# Side-chain replacements in a nanobody against gas vesicle protein K

The target was gas vesicle protein K: MNIDIEQDNLKQGVLGLVLALVEIIRDLLKTQAVRRMENGSLNAEEVERLGKSLMEFDRVVEQIKEDNGVTEAVRSVRDSLDNLVEGVLGGDLHGR

The starting nanobody, numbered sequentially along its chain, was: QVQLVESGGGLVQAGGSLRLSCAASGFTFSIDLMYWYRQAPGKEREWVAAITVRKDVTRYADSVKGRFTISRDNAKNTVYLQMNSLKPEDTAVYYCNVWAASSGGRFTDYWGQGTQVTVSA

Computed backbone of the complex, before any changes:
Amino acid sequence: MNIDIEQDNLKQGVLGLVLALVEIIRDLLKTQAVRRMENGSLNAEEVERLGKSLMEFDRVVEQIKEDNGVTEAVRSVRDSLDNLVEGVLGGDLHGR
Amino acid sequence: QVQLVESGGGLVQAGGSLRLSCAASGFTFSIDLMYWYRQAPGKEREWVAAITVRKDVTRYADSVKGRFTISRDNAKNTVYLQMNSLKPEDTAVYYCNVWAASSGGRFTDYWGQGTQVTVSA
């Protein structure tokens, strides 16, 4: 019985989901950073710190995806979640 | 297929000027924010300037404020860094960094290869 193979598949599945969520949160933070900078809410130090932190975050996440072979899994989860969010909220988000 | 190409670096005397360019190509989605960073030998990469594409709001590191100006040419999808009153401490490799959002709201970072700026005393 190959229980270790099943545990490895579960671990990679969970890691893929966690990293996809992490990337969604990062994208939300980037969106808010752009909005706050456009509105003048971020000073120069805050812009620098945010950029540096997100750059390091990106590097770490990409390394983990490569090391664990989950880049495709993360992309698939991201695509599915993006579609689900759009489907639940519908086209009415545009507020015609 | 997405590419960022920096250019305009070189050797210049202190007090001189250079204009760096970052040309973006292959984007199928909007660019929202552009950064310039620099890295001197033996030092950490440091932020220099930022511009928001939609409203042209700019921010500068204190070390370059008043000397450097970031700008954008929307028609050419190009961002510039005008560097005036250059000092030897501005010597570094300068990197362009672009934040671009797809239609689904997914942000992706893109980096150029860097361009060397050397300011002699």
């Amino acid at each position: 019985m190959n229980i270790d193979i099943e545990q490895d598949n579960l671990k990679q599945g969970v890691l893929g989901l966690v990293l996809a969520l992490v990337e969604i949160i990062r994208d939300l933070l980037k969106t808010q950073a752009v909005r706050r900078m456009e509105n003048g809410s971020l000073n120069a130090e805050e812009v620098e710190r945010l950029g540096k932190s997100l750059m390091e975050f990106d590097r770490v996440v990409e390394q983990i995806k490569e090391d664990n072979g989950v880049t495709e899994a993360v992309r698939s989860v991201r695509d599915s979640l993006d579609n689900l969010v759009e489907g639940v909220l519908g086209g009415d988000l545009h507020g015609r | 297929q997405v590419q960022l190409v920096e250019s305009g670096g070189g050797l210049v005397q202190a007090g001189g000027s250079l204009r760096l360019s970052c040309a973006a190509s292959g984007f199928t989605f909007s660019i929202d924010l552009m950064y310039w960073y620099r890295q001197a030998p033996g030092k950490e990469r440091e932020w220099v300037a930022a511009i928001t594409v939609r409203k042209d709001v700019t921010r500068y590191a204190d070390s370059v404020k008043g000397r450097f100006t970031i700008s954008r040419d929307n028609a050419k999808n190009t961002v510039y860094l005008q560097m005036n009153s250059l000092k030897p401490e501005d010597t570094a490799v300068y990197y362009c960094n672009v934040w671009a959002a797809s239609s689904g709201g997914r942000f992706t970072d893109y980096w150029g290869q860097g361009t060397q700026v050397t300011v002699s005393a």

All structures and effects on binding were predicted by computation, and none was measured experimentally.

## Trial 1: T58→A

The predicted effect of T58→A on binding was favorable. Neither threonine nor alanine made lasting contact with the target from this CDR2 position, but the binder's neighboring R59 gained packing against target A44, suggesting an indirect benefit. The variant became the parent sequence, the best design so far and the basis for further replacements.

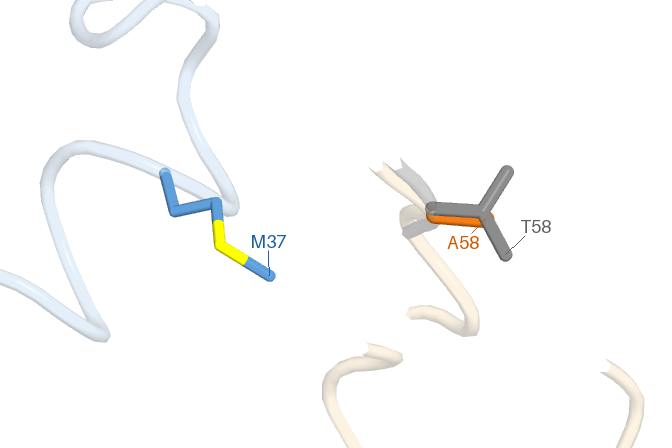
T58→A is shown near target M37, with the old side chain in gray, the new one in orange and the target residue in blue. Throughout, dashed lines are the polar contacts of just the one model drawn; the text counts only contacts that most of the models share.

## Trial 2: W99→D and F107→Y

The binder bearing W99→D and F107→Y was predicted to stick to the target far worse than the parent sequence. In the parent's CDR3, W99 had rested against target D27 and K30, while F107 grazed D27. The variant could not be placed reliably and was discarded. Exchanging a large ring for a carboxylate near target D27 may have cost packing and added repulsion, although neither replacement was tested alone.

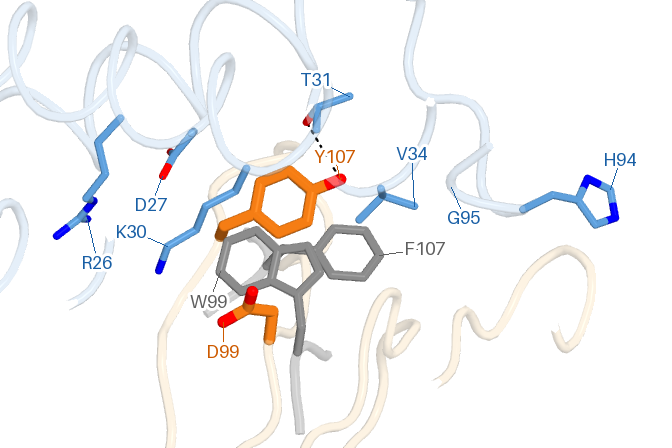
W99→D and F107→Y are shown with target residues including D27, K30, T31 and V34.

## Trial 3: L33→P

Once L33→P was made, the binder was expected to grip the target far more loosely than the parent sequence did. L33, in CDR1, had lain against the hydrophobic target residues V34 and M37, and no dependable complex emerged with proline. Proline has a shorter reach and constrains the backbone, so it may have both removed packing and distorted the loop. Leucine was retained.

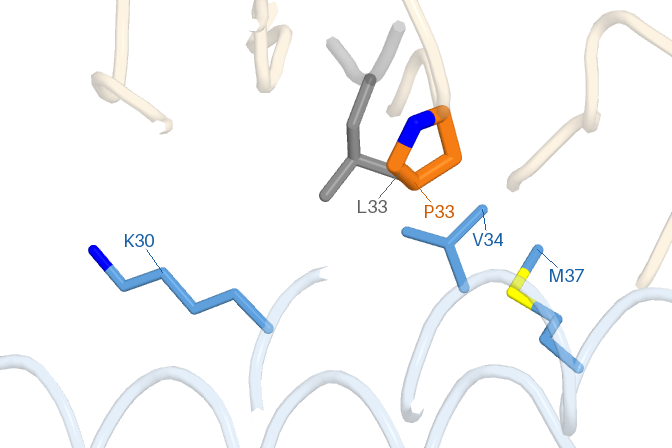
L33→P is shown with target K30, V34 and M37.

## Trial 4: D32→Y

The computed effect of D32→Y on binding was strongly detrimental, and the replacement was dropped. D32, in CDR1, had only brushed target V34, and the variant's position on the target was uncertain. So marginal a contact did not explain the loss, though the site may have lacked room for a rigid aromatic ring.

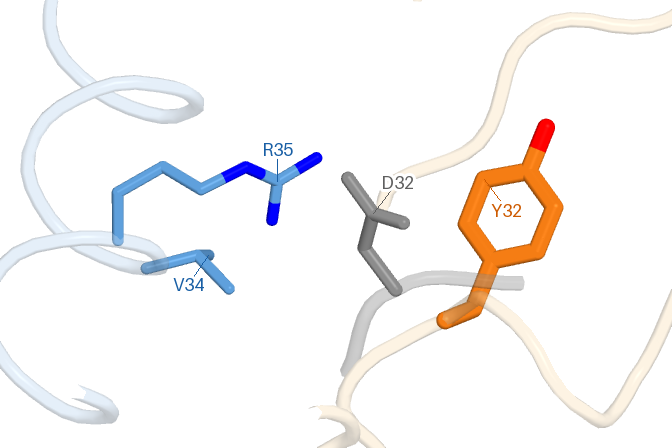
D32→Y is superimposed on the parent's pose beside target V34 and R35.

## Trial 5: A58→K

The binder bearing A58→K was predicted to adhere less well than the parent sequence. Like alanine, lysine at this CDR2 position had no persistent partner on the target, so the contacts left the decline unexplained. Alanine stayed.

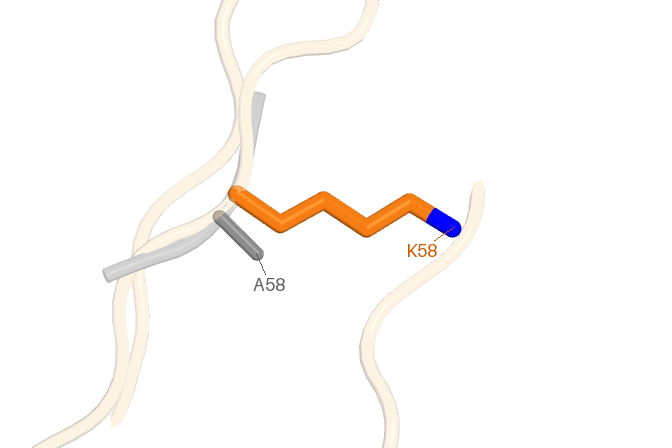
A58→K is shown with no target residue near enough to be drawn.

## Trial 6: I31→N, D32→R, V53→I and F107→W

With I31→N, D32→R, V53→I and F107→W in place, the modelled grip was far looser than that of the parent sequence. Binder I31 in CDR1 and V53 in CDR2 had made no sustained contact, while D32 and F107 had lightly touched target V34 and D27, respectively. Without a trustworthy structure of the variant, the loss could not be assigned to any one replacement. The set was rejected.

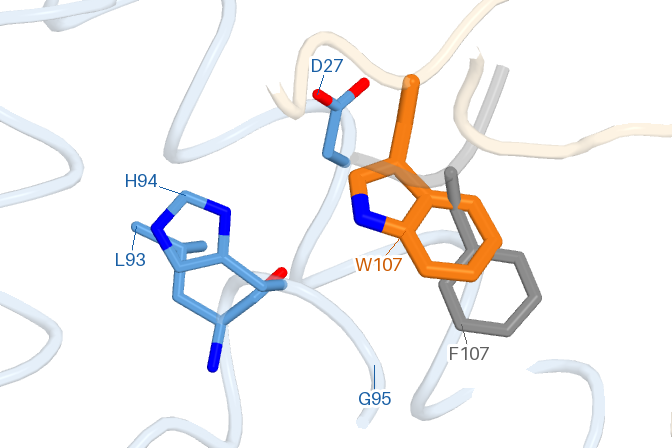
F107→W is overlaid on the parent's pose with target D27, L93, H94 and G95.

## Trial 7: S30→A and W99→V

The effect of S30→A and W99→V on predicted binding was severely detrimental, and neither was kept. S30 in CDR1 had not engaged the target, whereas W99 in CDR3 had leaned on target D27 and K30. The variant had no well-defined binding mode. Valine offers much less surface than tryptophan, making W99→V the likelier cause; this agreed with trial 2, although neither trial isolated the position.

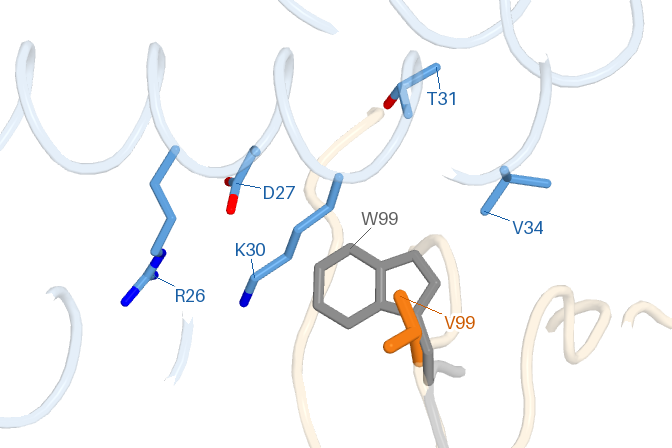
W99→V is shown with target R26, D27, K30, T31 and V34.

## Trial 8: D32→R and D109→V

The binder bearing D32→R and D109→V was predicted to stick better than the parent sequence, which it replaced. Where D32 had merely grazed target V34, the long, flexible arginine packed against it and formed a salt bridge with target E38. In CDR3, D109 had formed salt bridges with target R26 and K30 but also lay near the like-charged target D58. Valine gave up both the bridges and the repulsion, only brushing K30 and D58. Either replacement could have supplied the gain.

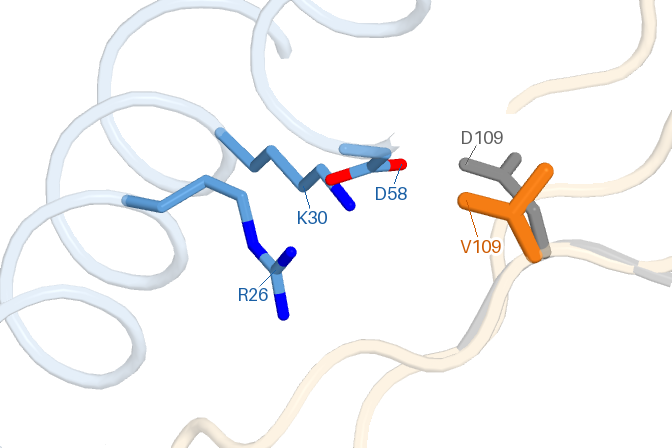
D109→V is shown with target R26, K30 and D58.

## Trial 9: V57→N

Once V57→N was made, the binder was expected to hold the target more loosely than the parent sequence did. V57 in CDR2 had packed against target E38. Asparagine instead hydrogen-bonded to the backbone of target M37 and E38, and binder R59 lost its packing on target N43. The new bonds perhaps failed to repay the lost packing and the cost of stripping water from an amide. Valine remained.

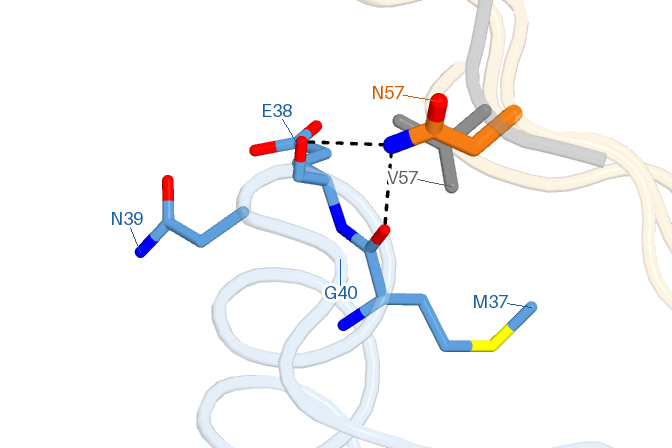
V57→N is shown with target M37, E38, N39 and G40.

## Trial 10: R32→I and R106→Y

The modelled effect of R32→I and R106→Y on binding was strongly detrimental. Binder R32 had paired with target E38, while R106 in CDR3 had formed salt bridges with target D79 and D82 and lain against target R78 despite their like charges. No reliable complex was obtained. Neutral side chains cannot form these bridges, which plausibly explained the loss without showing which arginine mattered more. Both were retained.

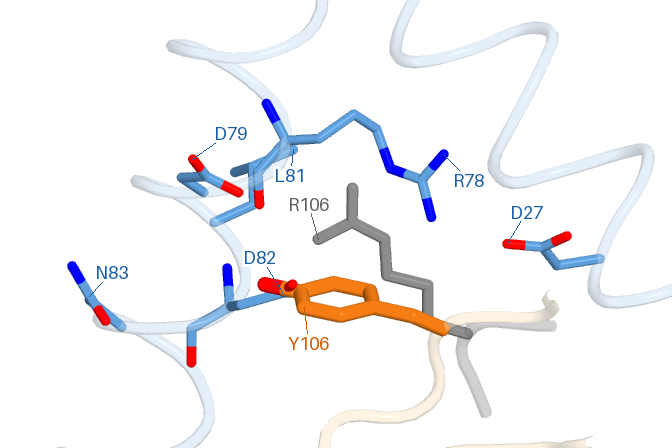
R106→Y is superimposed on the parent's pose near target residues including R78, D79 and D82.

## Trial 11: T52→Y

The binder bearing T52→Y was predicted to adhere far worse than the parent sequence and was set aside. The small CDR2 threonine had sat against target M37 and E38, whereas the tyrosine variant found no convincing placement. The ring was probably too large for this closely packed site.

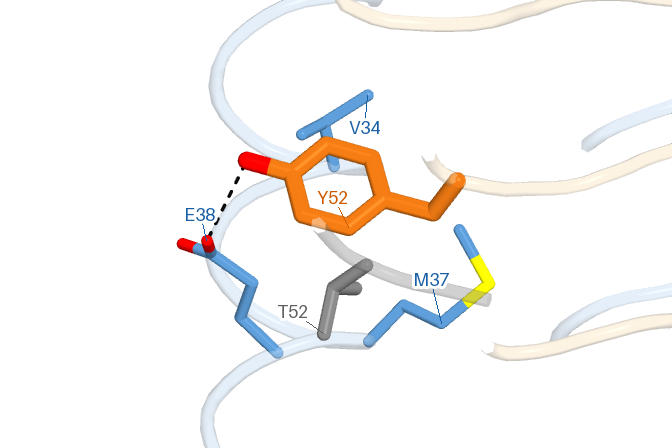
T52→Y is shown with target V34, M37 and E38.

## Trial 12: F107→E

After F107→E, the computed grip was much looser than that of the parent sequence. In this parent, F107 in CDR3 had packed against target D27, K30, T31 and V34, with its own backbone hydrogen-bonded to D27. The variant's orientation was unresolved, but glutamate presumably sacrificed the aromatic packing and brought negative charge close to target D27. It was not adopted.

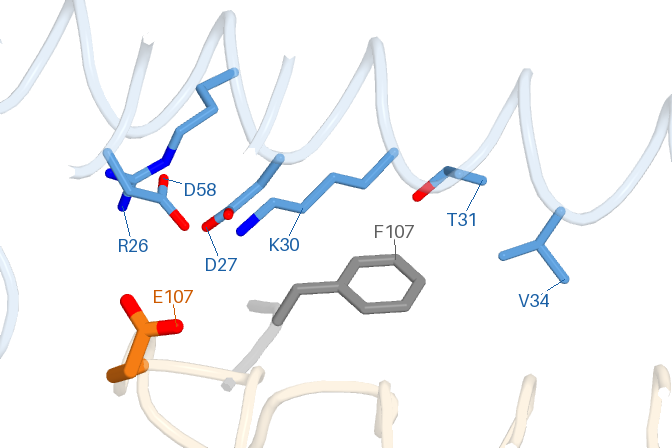
F107→E is overlaid on the parent's pose with target residues including D27, K30, T31 and V34.

## Trial 13: G104→R and F107→W

The predicted effect of G104→R and F107→W on binding was favorable, and both CDR3 replacements entered the parent sequence. R104 reached target E86, where glycine had made no lasting contact. W107 preserved the packing on target D27, K30, T31 and V34 and hydrogen-bonded to T31 and the backbone of D27. Binder W99 meanwhile exchanged target V34 for G51 and M55.

Tryptophan combines a broad ring with a hydrogen-bond donor, which may have suited this partly polar helix face. Its contribution was not isolated, however, and it had also been present in the unsuccessful trial 6.

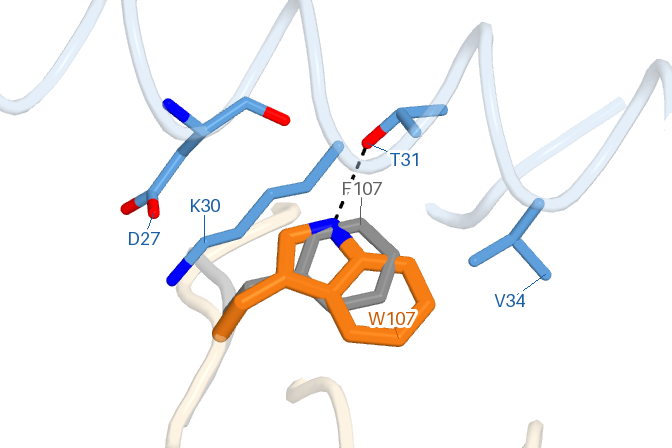
F107→W is shown with target D27, K30, T31 and V34.

## Trial 14: I31→N, V53→I, D56→G and V109→D

The binder bearing I31→N, V53→I, D56→G and V109→D was expected to stick far worse than the parent sequence, which was kept. N31 gained only a glancing contact with target V34, and CDR2 positions 53 and 56 remained unengaged. D109 recovered a salt bridge with target K30 but again approached target D58. Binder R32 lost its hold on target V34 and E38, and R59 its hydrogen bond to the backbone of target G40. A new salt bridge from binder R54 to target E38, and packing of V57 on target M37, apparently did not compensate.

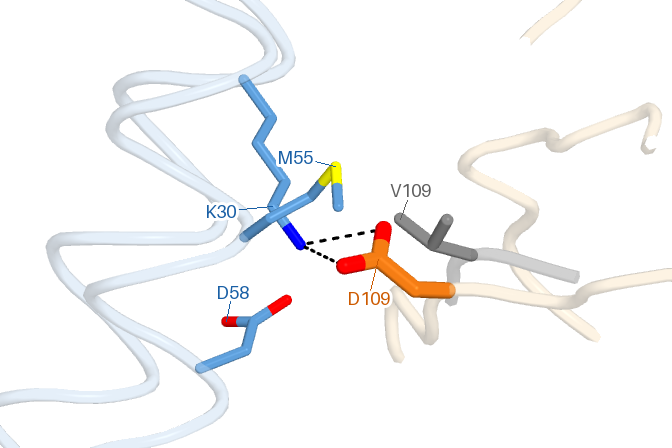
V109→D is shown with target K30, M55 and D58.

## Trial 15: T52→R

Once T52→R was made, the binder was predicted to grip far more loosely than the parent sequence did. Threonine had fitted against target M37 and E38, and although arginine could in principle pair with E38, no credible arrangement resulted. Together with T52→Y, this suggested a size limit at this CDR2 position that complementary charge could not overcome. Threonine was kept.

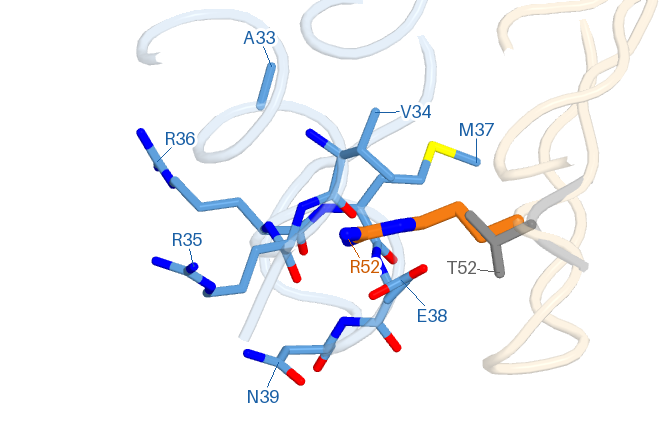
T52→R is superimposed on the parent's pose near target residues including V34, M37 and E38.

## Trial 16: Y35→F, I51→L, G105→N and T108→G

The combined effect of Y35→F, I51→L, G105→N and T108→G on computed binding was favorable, and all were carried forward. Without its hydroxyl, CDR1 residue 35 lost a hydrogen bond to the backbone of target V47 and now only skimmed that residue. Position 105 in CDR3 still grazed target D27 and T31, while positions 51 in CDR2 and 108 in CDR3 had no stable contact before or after. Binder K55 also lost packing on target E38. The contacts therefore did not explain the improvement.

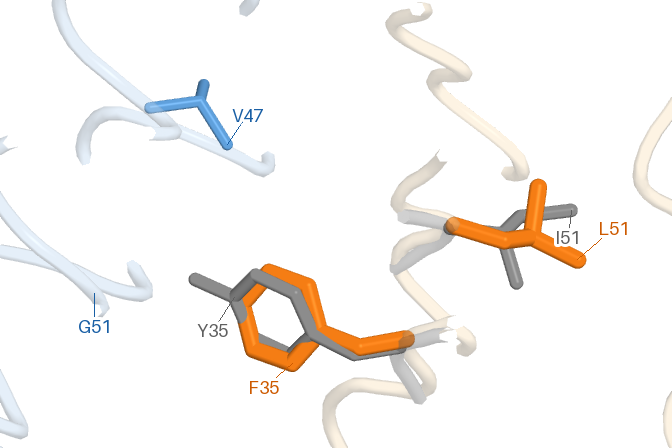
Y35→F and I51→L are shown with target V47 and G51.

## Trial 17: W107→L

The binder bearing W107→L was predicted to adhere far worse than the parent sequence. Leucine still met target K30 and V34 but lost the packing and hydrogen bonds at D27 and T31. The binder shifted, gaining contacts such as L33 with target V34 while separating its Y37, R59 and W99 from target M55, A44 and G51, respectively. Hydrophobicity alone thus seemed insufficient at this CDR3 position, and tryptophan stayed.

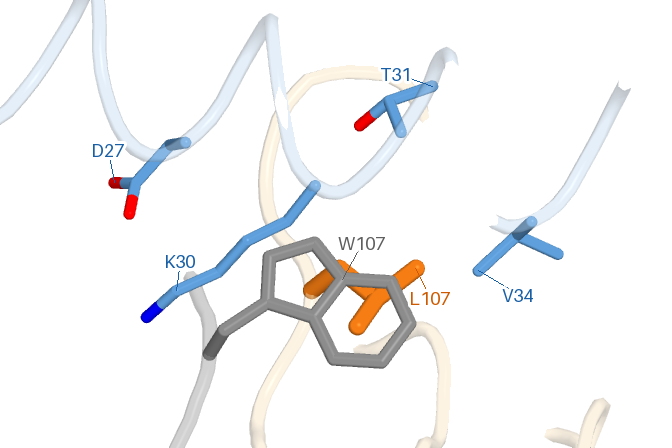
W107→L is shown with target D27, K30, T31 and V34.

## Trial 18: F35→Y, R104→G, N105→G and V109→D

Once F35→Y, R104→G, N105→G and V109→D were made, the expected grip was far looser than that of the parent sequence. Binder positions 35 and 105 kept their faint contacts, but removing R104 abolished a salt bridge with target E86. V109 had packed on target M55, whereas aspartate only brushed target K30, and binder W99 also lost M55. The losses at E86 and M55 were the most plausible causes, and the set was discarded.

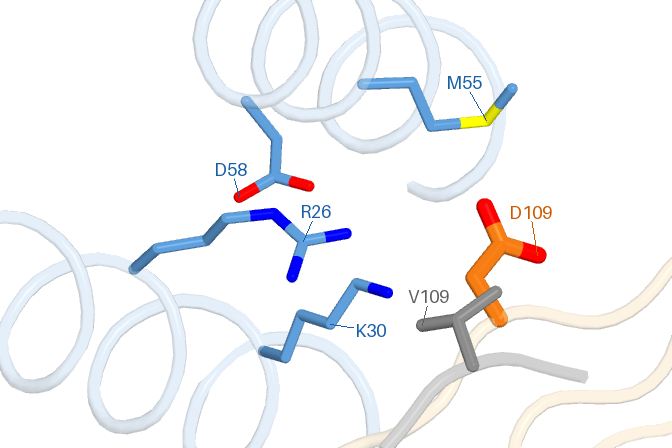
V109→D is shown with target R26, K30, M55 and D58.

## Trial 19: F35→Y, L51→I, N105→G and V109→D

The predicted effect of F35→Y, L51→I, N105→G and V109→D on binding was detrimental, leaving the parent sequence unchanged. Y35 regained its hydrogen bond to the backbone of target V47 and packed on target V47 and G51. Binder I51 grazed target M37, and position 105 kept its light contacts. However, D109 lay near target D58, both it and W99 lost target M55, and binder K55 lost a hydrogen bond to target N39. Keeping R104 may have made the decline milder than in trial 18, although binder position 51 also differed.

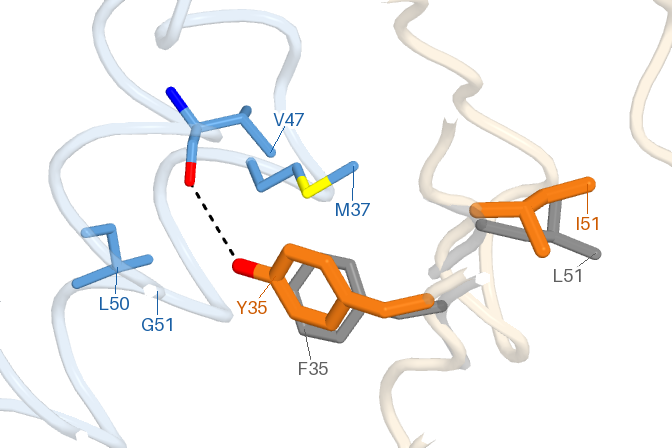
F35→Y and L51→I are shown with target M37, V47, L50 and G51.

## The resulting design and the target's preferences

The best design overall arose in trial 16: QVQLVESGGGLVQAGGSLRLSCAASGFTFSIRLMFWYRQAPGKEREWVAALTVRKDVARYADSVKGRFTISRDNAKNTVYLQMNSLKPEDTAVYYCNVWAASSRNRWGVYWGQGTQVTVSA

It carried D32→R, Y35→F, I51→L, T58→A, G104→R, G105→N, F107→W, T108→G and D109→V. Its interface was modelled with confidence, and it was predicted to bind far better than the starting nanobody.

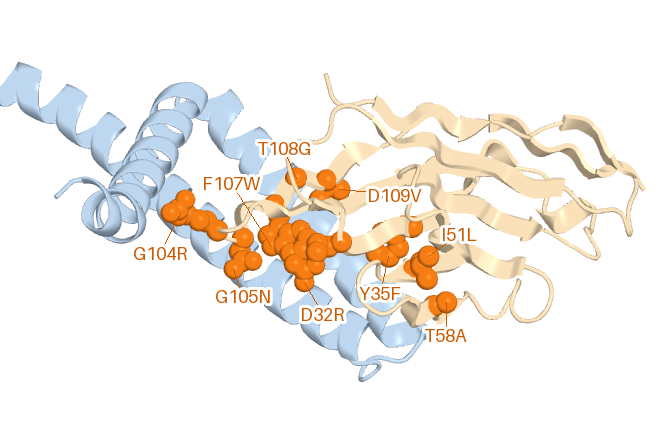
The whole final complex is shown with the target in pale blue, the binder in pale orange and the side chains differing from the start as orange spheres.

The predictions favored large aromatic side chains in CDR3, with W107 against target D27, K30, T31 and V34, and W99 spanning target K30, V34, G51, L54 and M55. Nonpolar packing surrounded them: binder L33 met target M37, framework W47 covered target A44, V47 and E48, and V109 joined framework Y37 and W111 on target M55. The favored designs also placed arginines opposite the target's acidic residues, with R32 at E38, R104 at E86, and R106 at D79 and D82, while binder R59 hydrogen-bonded to the target backbone at G40 and L42. In CDR2, compact residues fared best, namely T52, V57 and A58.

Single replacements argued against tyrosine at binder position 32, proline at 33, bulky residues at 52, asparagine at 57, lysine at 58, and glutamate or leucine at 107. Combined replacements argued, less directly, against removing W99, removing the salt-bridging arginines or restoring aspartate at 109. Overall, the predictions favored preserving close packing over trading it for an additional polar bond.